The only tryptophan in this target sits on a helix crowded with aromatic side chains, one turn away from a glutamate. The protein is a TetR family transcriptional regulator from Archaeoglobales, possibly just one domain of it, and the binder is a nanobody.

Target sequence: MDSLFKKKLDRLVEIIEEDDLPFKSKDFKLGLLYGYYWAFIELFFSRKPNEEEKRDFVKYIENLKFKA

Starting nanobody: QVQLVESGGGLVQAGGSLRLSCAASGRTSDIKSMGWFRQAQGKEREFVATITLKFGIEYYTNSVKGRFTISRDDATNTVYLQMNSLKPEDTAIYYCAALVMRPYGSPPRGGYPYYWGQGTQVTVSS

Predicted complex (target, then binder):
Amino acid sequence: MDSLFKKKLDRLVEIIEEDDLPFKSKDFKLGLLYGYYWAFIELFFSRKPNEEEKRDFVKYIENLKFKA
Amino acid sequence: QVQLVESGGGLVQAGGSLRLSCAASGRTSDIKSMGWFRQAQGKEREFVATITLKFGIEYYTNSVKGRFTISRDDATNTVYLQMNSLKPEDTAIYYCAALVMRPYGSPPRGGYPYYWGQGTQVTVSS
Repeated sequence: MDSLFKKKLDRLVEIIEEDDLPFKSKDFKLGLLYGYYWAFIELFFSRKPNEEEKRDFVKYIENLKFKA
Repeated sequence: QVQLVESGGGLVQAGGSLRLSCAASGRTSDIKSMGWFRQAQGKEREFVATITLKFGIEYYTNSVKGRFTISRDDATNTVYLQMNSLKPEDTAIYYCAALVMRPYGSPPRGGYPYYWGQGTQVTVSS
């Protein structure tokens, strides 16, 4: 994963964790992140994601730790 | 600034199909993705599907993959959720969500705004 892109993604995760969200569940927070991530891919690269970027997202999500 | 109106909910037998619609109006030019969440009685809202509005990048929660399809109509700022092979556990209020994101700079305080519709009830009887 591109290091600048990962930095932006990490910042969005921090914001989701720090927000006074109406719902605290992991599934809800991941849902918000899915919207952010794919919108950023689209804006940052101006194209559909390649297979490496799809794998990078899966790895990112698997290592993600939201506080419950 | 953005208004979302869902439609197409109802009562259906297990194995049946429904198609939900969500029309966006207002300041729609900064909407970058739209999607669906759902909330069953006594549970928190959970993600179902999302689609980006430029290249149509789709993403689904695992429990609906292969059964649900999200799509869009670029001309009308409308997204659809085709729900096939419905199960009783799909019973929920389905909420349309729209992500407004500006292409420049860092996220604003409190993150990029999500806008929500009022929801449409989907009830799947066994």

Every structure and every effect on binding described here is a computed prediction, with nothing measured. Numbering runs sequentially along each chain instead of following an antibody scheme.

At the start, the nanobody's CDR2 loop covers that tryptophan, Trp38, along with the target's Glu42. CDR3 lies against the target's Leu32, Gly35 and Tyr36, while the framework meets its Phe23 and Phe28. Each mutant is made from the best design so far, called the parent, and compared with it.

## Mutant 1: L99V, G110T

With L99V and G110T in CDR3, the mutant is level with the parent in silico and is not kept. The shorter Val99 reaches the target's Gly35 and Tyr36, just as leucine does. Gly110 only brushes the target's Ile15 and Asp19, and threonine finds no lasting partner.

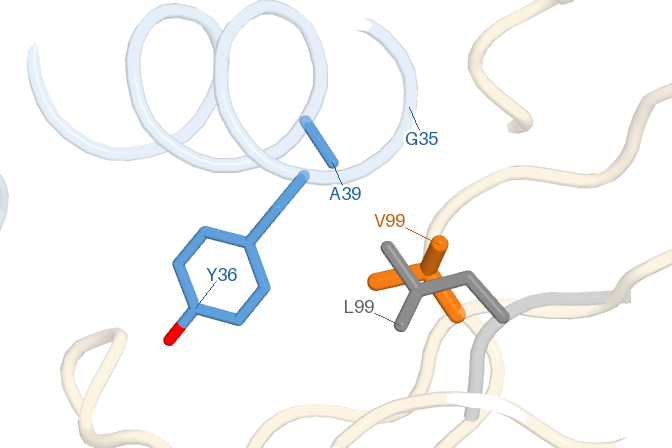
L99V beside target Gly35, Tyr36 and Ala39, with the old side chain gray, the new one orange and target residues blue. The close-ups each come from a single predicted structure, whose polar contacts are dashed; the discussion ignores those that don't recur across predictions.

## Mutant 2: I57T, Y59F, Y114K

This mutant combines I57T and Y59F in CDR2 with Y114K in CDR3. It outperforms the parent in silico and takes its place.

Ile57 lies against the target's Trp38, Lys48 and Pro49. Threonine keeps the Pro49 contact, and its hydroxyl allows a hydrogen bond to the target's Glu42. Phe59 stays on the target's Tyr34 and Trp38 but loses Phe57, while Lys114 gives up the tyrosine's hold on Leu32 and Tyr36. The new hydrogen bond is a plausible benefit, though this mutant cannot separate the three mutations.

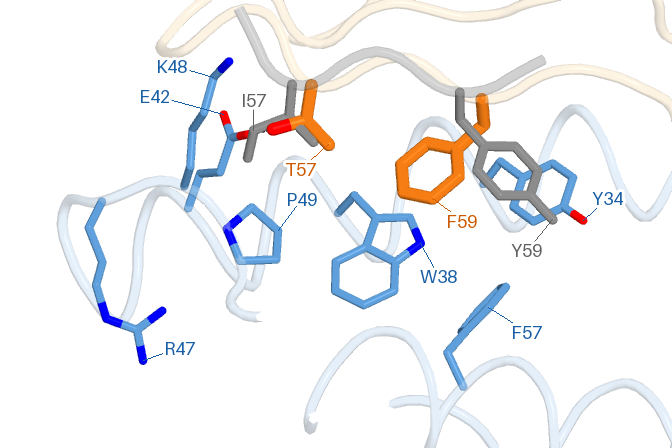
I57T and Y59F with target Tyr34, Trp38, Glu42, Pro49 and Phe57.

## Mutant 3: F55Y, T57I, P113I

F55Y and T57I in CDR2, together with P113I in CDR3, underperform badly in silico. In the parent, Phe55 nestles against the target's Glu42, Ser46, Arg47 and Lys48, Thr57 bonds to Glu42, and Pro113 grazes Tyr36. The mutant has no reliable placement on the target, so its contacts cannot tell us which change is responsible.

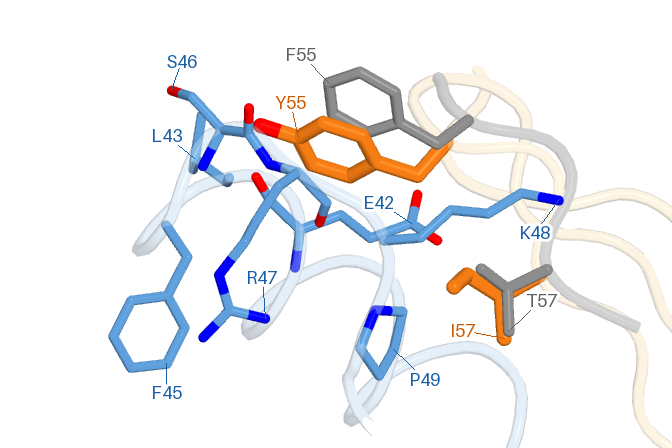
F55Y and T57I laid onto the parent's pose, near target Glu42 and Ser46 through Pro49.

## Mutant 4: F55Y, L99P, V100M

Pairing F55Y with the CDR3 mutations L99P and V100M gives a mutant that underperforms by a wide margin in silico. Tyr55 retains the phenylalanine's contacts and adds a hydrogen bond to the backbone of the target's Ser46. Pro99 keeps the target's Tyr36 but loses Gly35, and Met100 is as peripheral as the valine. Proline may distort the base of CDR3, but the cause is not isolated.

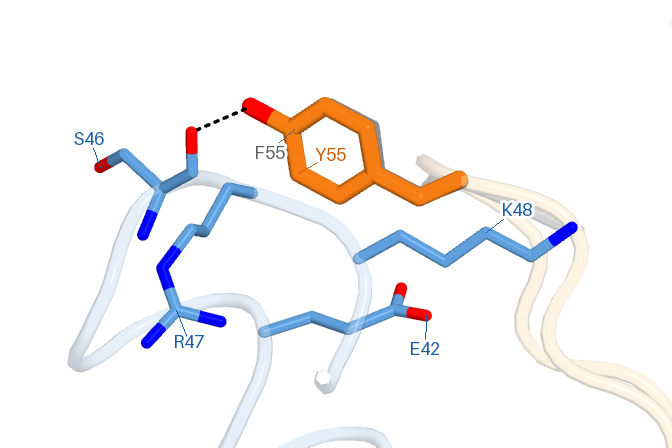
F55Y among target Glu42, Ser46, Arg47 and Lys48.

## Mutant 5: K114Y

On its own, K114Y in CDR3 underperforms the parent in silico. Lys114 has no stable partner, and the restored tyrosine only skims the target's Tyr36, without recovering its original bond to Leu32. These contacts do not explain the drop.

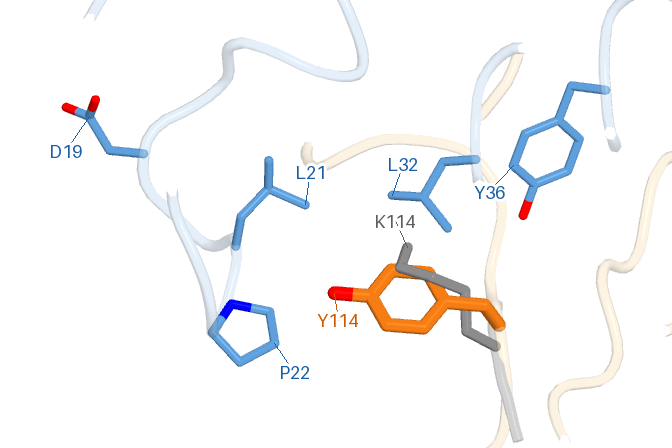
K114Y near target Asp19, Leu21, Leu32 and Tyr36.

## Mutant 6: K54R, M101K

The mutant carrying K54R in CDR2 and M101K in CDR3 underperforms severely in silico. Arg54, like the lysine, makes only glancing contact around the target's Glu42. Met101 rests on the target's Ala39 and Phe40, whereas lysine hardly reaches Phe40. The binder's Arg45 also loses the target's Phe28. A charge on the nonpolar patch under position 101 is the likelier culprit.

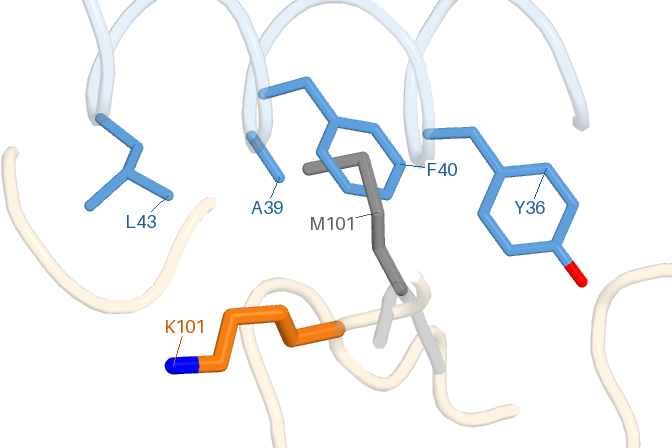
M101K facing target Tyr36, Ala39, Phe40 and Leu43.

## Mutant 7: T57K

T57K, a single mutation in CDR2, heavily underperforms in silico, and no dependable complex emerges. Lysine might seem a natural partner for the target's Glu42, but the short threonine already bonds to it while touching Pro49. A long, positive side chain probably fits poorly here, particularly with the target's Lys48 and Lys54 nearby.

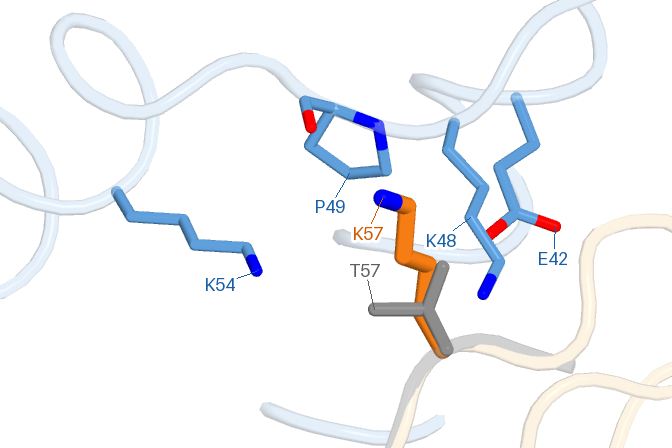
T57K laid onto the parent's pose, with target Glu42, Lys48, Pro49 and Lys54.

## Mutant 8: G110L

Making G110L in CDR3 yields a mutant that underperforms in silico. Glycine sits just within reach of the target's Asp19, and leucine adds only faint contact with Ile15 and Tyr36. The loop may be giving up flexibility without getting firm packing in return.

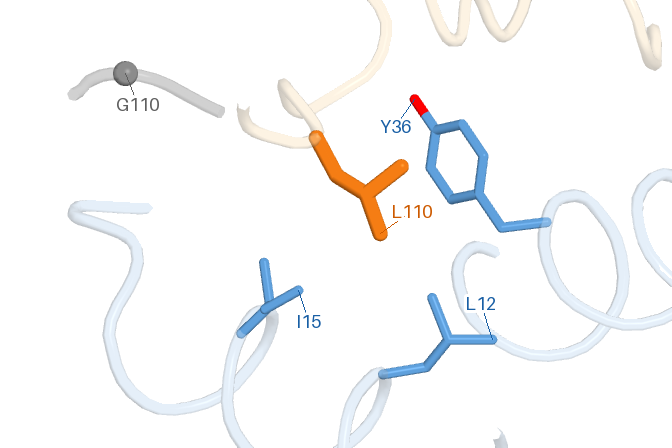
G110L near target Leu12, Ile15 and Tyr36, with the parent laid onto the mutant's pose.

## Mutant 9: F55S, G56K, Y112R

Here F55S and G56K in CDR2 join Y112R in CDR3. In silico the mutant underperforms drastically, with no trustworthy binding arrangement. Serine removes the ring that lies along the target's Glu42 and Ser46 to Lys48, and Lys56 introduces a positive charge near that same Lys48. Arg112 replaces a tyrosine in light contact with the target's Asp19 and Tyr36. Any of these could contribute.

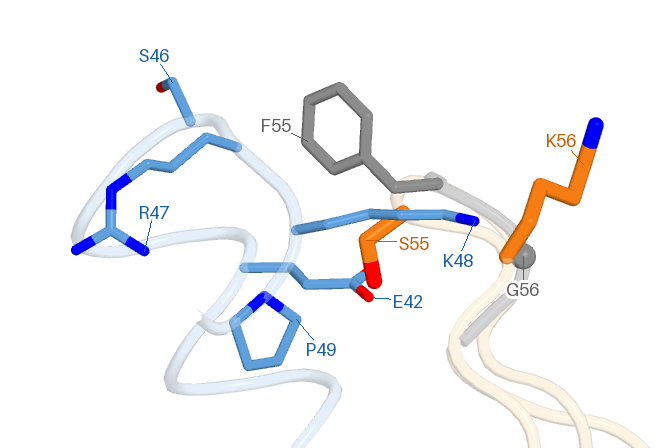
F55S and G56K laid onto the parent's pose, beside target Glu42 and Ser46 through Pro49.

## Mutant 10: T57I, M101I, K114Y

T57I in CDR2 with M101I and K114Y in CDR3 underperforms the parent in silico. Ile57 touches the target's Trp38, Glu42 and Pro49 but cannot make threonine's side-chain hydrogen bond. Ile101 keeps the target's Ala39 and trades Phe40 for Leu43. Tyr114 does bond to the backbone of the target's Leu32 this time, so that bond alone does not ensure a better design.

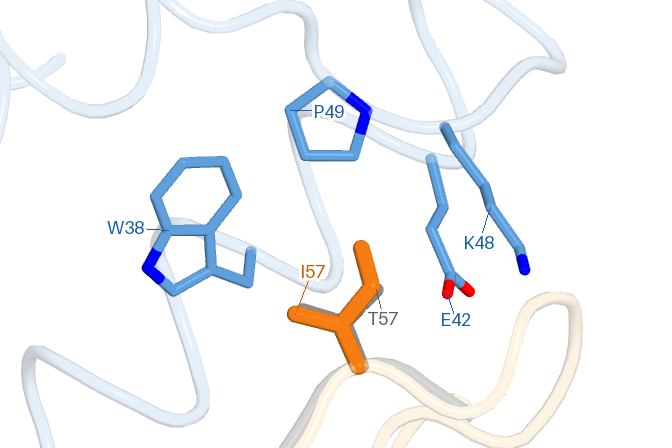
T57I with target Trp38, Glu42, Lys48 and Pro49.

## Mutant 11: F59R, L99Y

In silico, the combination of F59R in CDR2 and L99Y in CDR3 underperforms sharply and leaves the binder's position unresolved. Arginine brings a charge to where Phe59 meets the target's Tyr34 and Trp38. Tyrosine puts a large ring where Leu99 fits against the target's Gly35 and Tyr36. Either a chemical mismatch or crowding could be at work.

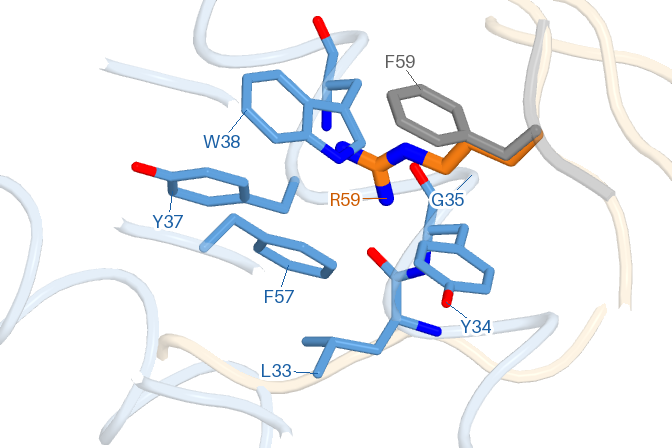
F59R laid onto the parent's pose, near target Tyr34, Trp38 and Phe57.

## Mutant 12: L99D

The lone CDR3 mutation L99D underperforms by a long way in silico. Aspartate still touches the target's Tyr36 but loses Gly35. The binder's Ser33 lets go of Gly35 too, and Phe59 comes off the target's Trp38. The likely problem is a carboxylate shielded from water on a nonpolar helix face, with no positive partner to compensate.

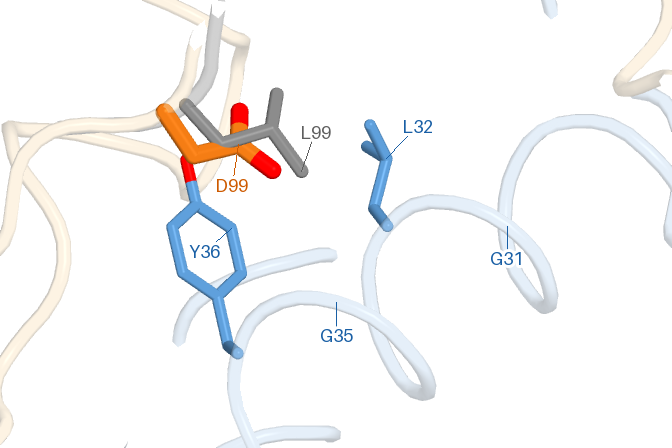
L99D opposite target Gly31, Leu32, Gly35 and Tyr36.

## Mutant 13: P113I, K114Y

With the adjacent CDR3 mutations P113I and K114Y, the mutant outperforms in silico and becomes the new parent.

Ile113 has no consistent target contact, lacking even the proline's slight touch on Tyr36. Tyr114, unlike the lysine, leans on the target's Leu32 and hydrogen-bonds to its backbone. The whole binder shifts, bringing its Thr50 onto the target's Tyr34 and its Thr52 onto Ala39, while Leu99 leaves Gly35.

Mutant 5 differs only in retaining Pro113, so P113I is what makes the difference when Tyr114 is present. Its effect is presumably indirect, perhaps letting the loop settle differently once the rigid proline is gone.

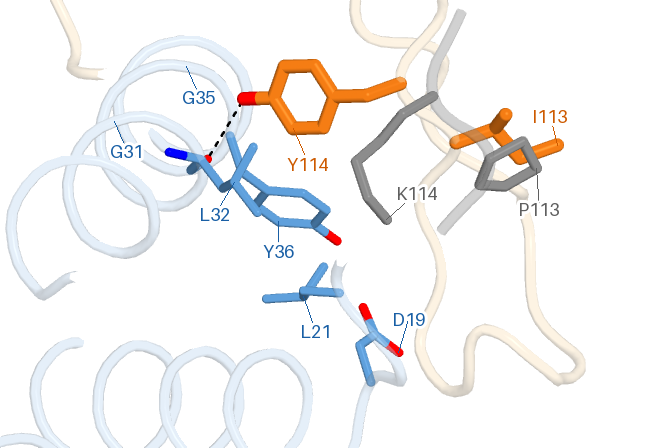
P113I and K114Y near target Gly31, Leu32, Gly35 and Tyr36.

## Mutant 14: F59L, L99G

F59L in CDR2 and L99G in CDR3 roughly match the parent in silico and are not adopted. In the current pose, Phe59 spans the target's Tyr34, Trp38 and Phe57, of which leucine holds only Tyr34. Gly99 loses most of leucine's contact with the target's Tyr36. New polar links may offset this: the binder's Arg109 forms a salt bridge with the target's Asp19, and Tyr112 bonds to Lys8.

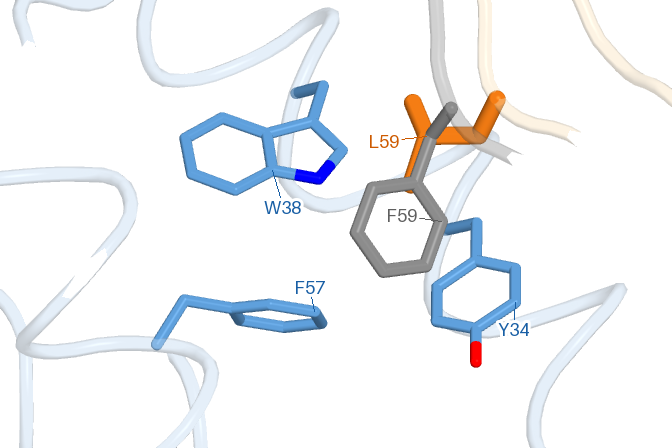
F59L against target Tyr34, Trp38 and Phe57.

## Mutant 15: K32L

K32L changes CDR1, and the result underperforms in silico. Where lysine only grazes the target's Ala39, leucine sits firmly on Ala39 and Leu43. However, the binder's Ser33 loses its bond to the backbone of the target's Gly35, and Thr50 and Thr52 lose Tyr34 and Ala39. The local gain seems to come at the expense of the surrounding fit.

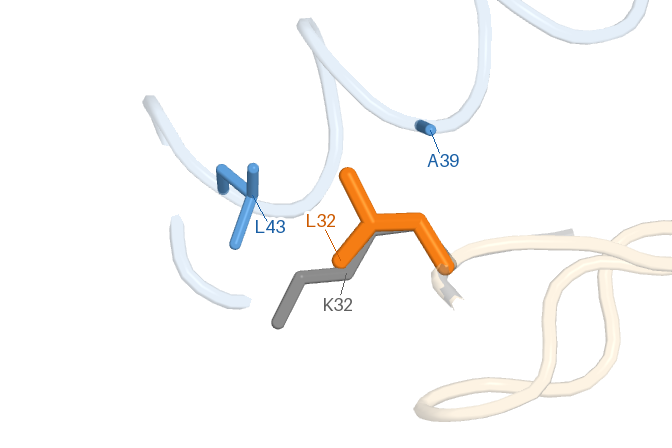
K32L beside target Ala39 and Leu43.

## Mutant 16: L99V

Tested alone on the current parent, L99V in CDR3 underperforms in silico. Valine contacts the target's Gly35 in place of Tyr36. Despite some gains at the target's Leu43 and Ser25, the binder's Thr50 loses Tyr34 and its Phe59 loses Phe57. This mutation was tolerated alongside G110T in mutant 1, so its cost appears to depend on context.

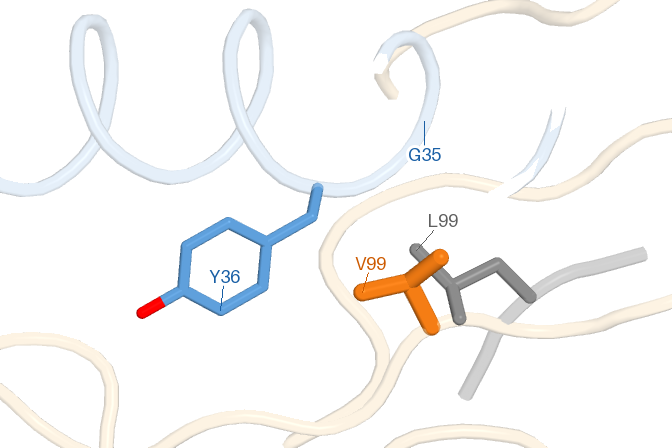
L99V with target Gly35 and Tyr36.

## Mutant 17: F55L, G110I

Together, F55L in CDR2 and G110I in CDR3 perform about as well as the parent in silico, and the parent stays. Leu55 loses the target's Lys48 but preserves the other contacts, including the backbone bond to Glu42. Ile110 engages far more than glycine does, meeting the target's Ile16 and Leu32 and bonding through its backbone to Asp19. Meanwhile, the binder's Thr57 and Tyr112 lose their bonds to Glu42 and Asp19, so gains and losses may cancel.

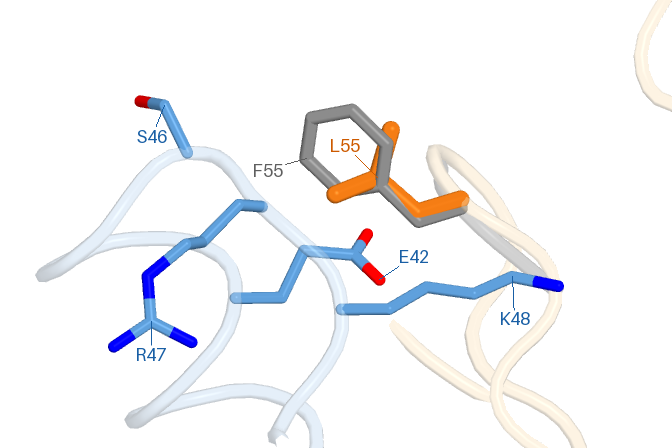
F55L among target Glu42, Ser46, Arg47 and Lys48.

## Mutant 18: L99I, R109H

A CDR3 carrying L99I and R109H underperforms greatly in silico. Like valine in this parent, the branched Ile99 moves from the target's Tyr36 to Gly35, and the same contacts with Tyr34 and Phe57 disappear. Arg109 lies near the like-charged target Arg11 but forms a salt bridge with Glu18. Histidine loses that bridge and only brushes Arg11 and Ile15. Both mutations may share the blame.

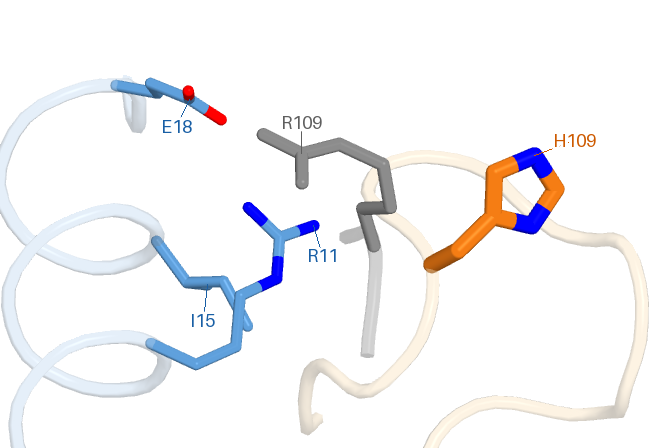
R109H near target Arg11, Ile15 and Glu18.

## Mutant 19: F59W

F59W in CDR2 outperforms the parent in silico and is carried forward. Tryptophan keeps phenylalanine's contacts with the target's Tyr34, Trp38 and Phe57, and extends to its Lys54 and Val58. The binder's Ser33 also settles back onto the target's Gly35. The larger ring probably covers this broad, mostly hydrophobic surface more completely.

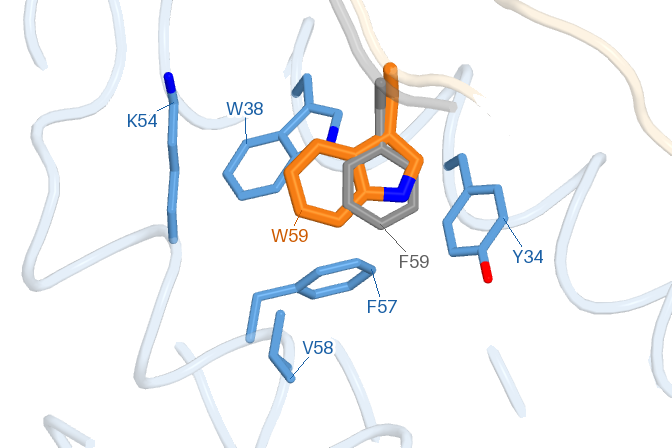
F59W against target Tyr34, Trp38, Lys54, Phe57 and Val58.

## What this target wants

Mutant 19 is the best design overall, far outperforming the starting nanobody in silico with a confidently predicted interface. Its net mutations are I57T, Y59W and P113I, since position 114 has returned to tyrosine.

Final nanobody: QVQLVESGGGLVQAGGSLRLSCAASGRTSDIKSMGWFRQAQGKEREFVATITLKFGTEWYTNSVKGRFTISRDDATNTVYLQMNSLKPEDTAIYYCAALVMRPYGSPPRGGYIYYWGQGTQVTVSS

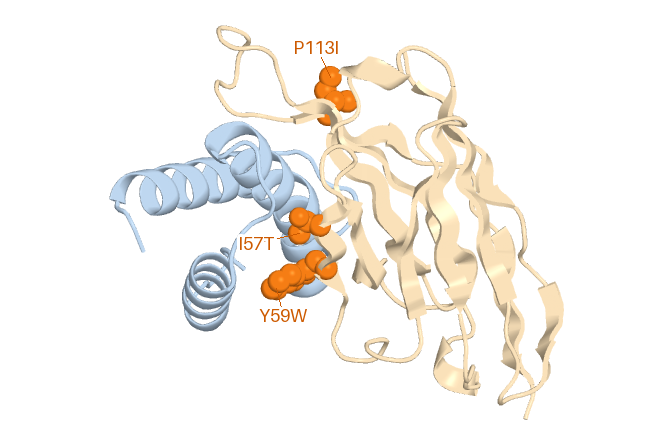
The final complex, with the target pale blue, the binder pale orange and side chains that differ from the start shown as orange spheres.

In CDR2, the predictions favor a large aromatic at position 59, where tryptophan covers the target's Tyr34, Trp38 and Phe57. They favor a small hydrogen-bonding side chain at 57, where threonine joins the binder's Thr52 in holding the target's Glu42. Position 55 suits a nonpolar residue: phenylalanine, or leucine in the one combination tested.

In CDR3, they favor keeping Leu99 and Met101 against the target's Tyr36, Ala39 and Phe40. Tyr114 serves well at the target's Leu32 when paired with Ile113. The binder's framework residues Phe37, Arg45 and Trp116 cover the target's Phe28 in both the starting and final models, though they are never mutated.

The clearest things to avoid are lysine at 57 and aspartate at 99, each strongly unfavorable on its own. Charges at 59 and 101 are suspect too, although they appear only in combinations. Extra hydrophobic bulk is no guarantee either, as leucine at 32 or 110 shows. Predicted binding is best when a side chain suits its own patch and leaves the neighboring contacts in place.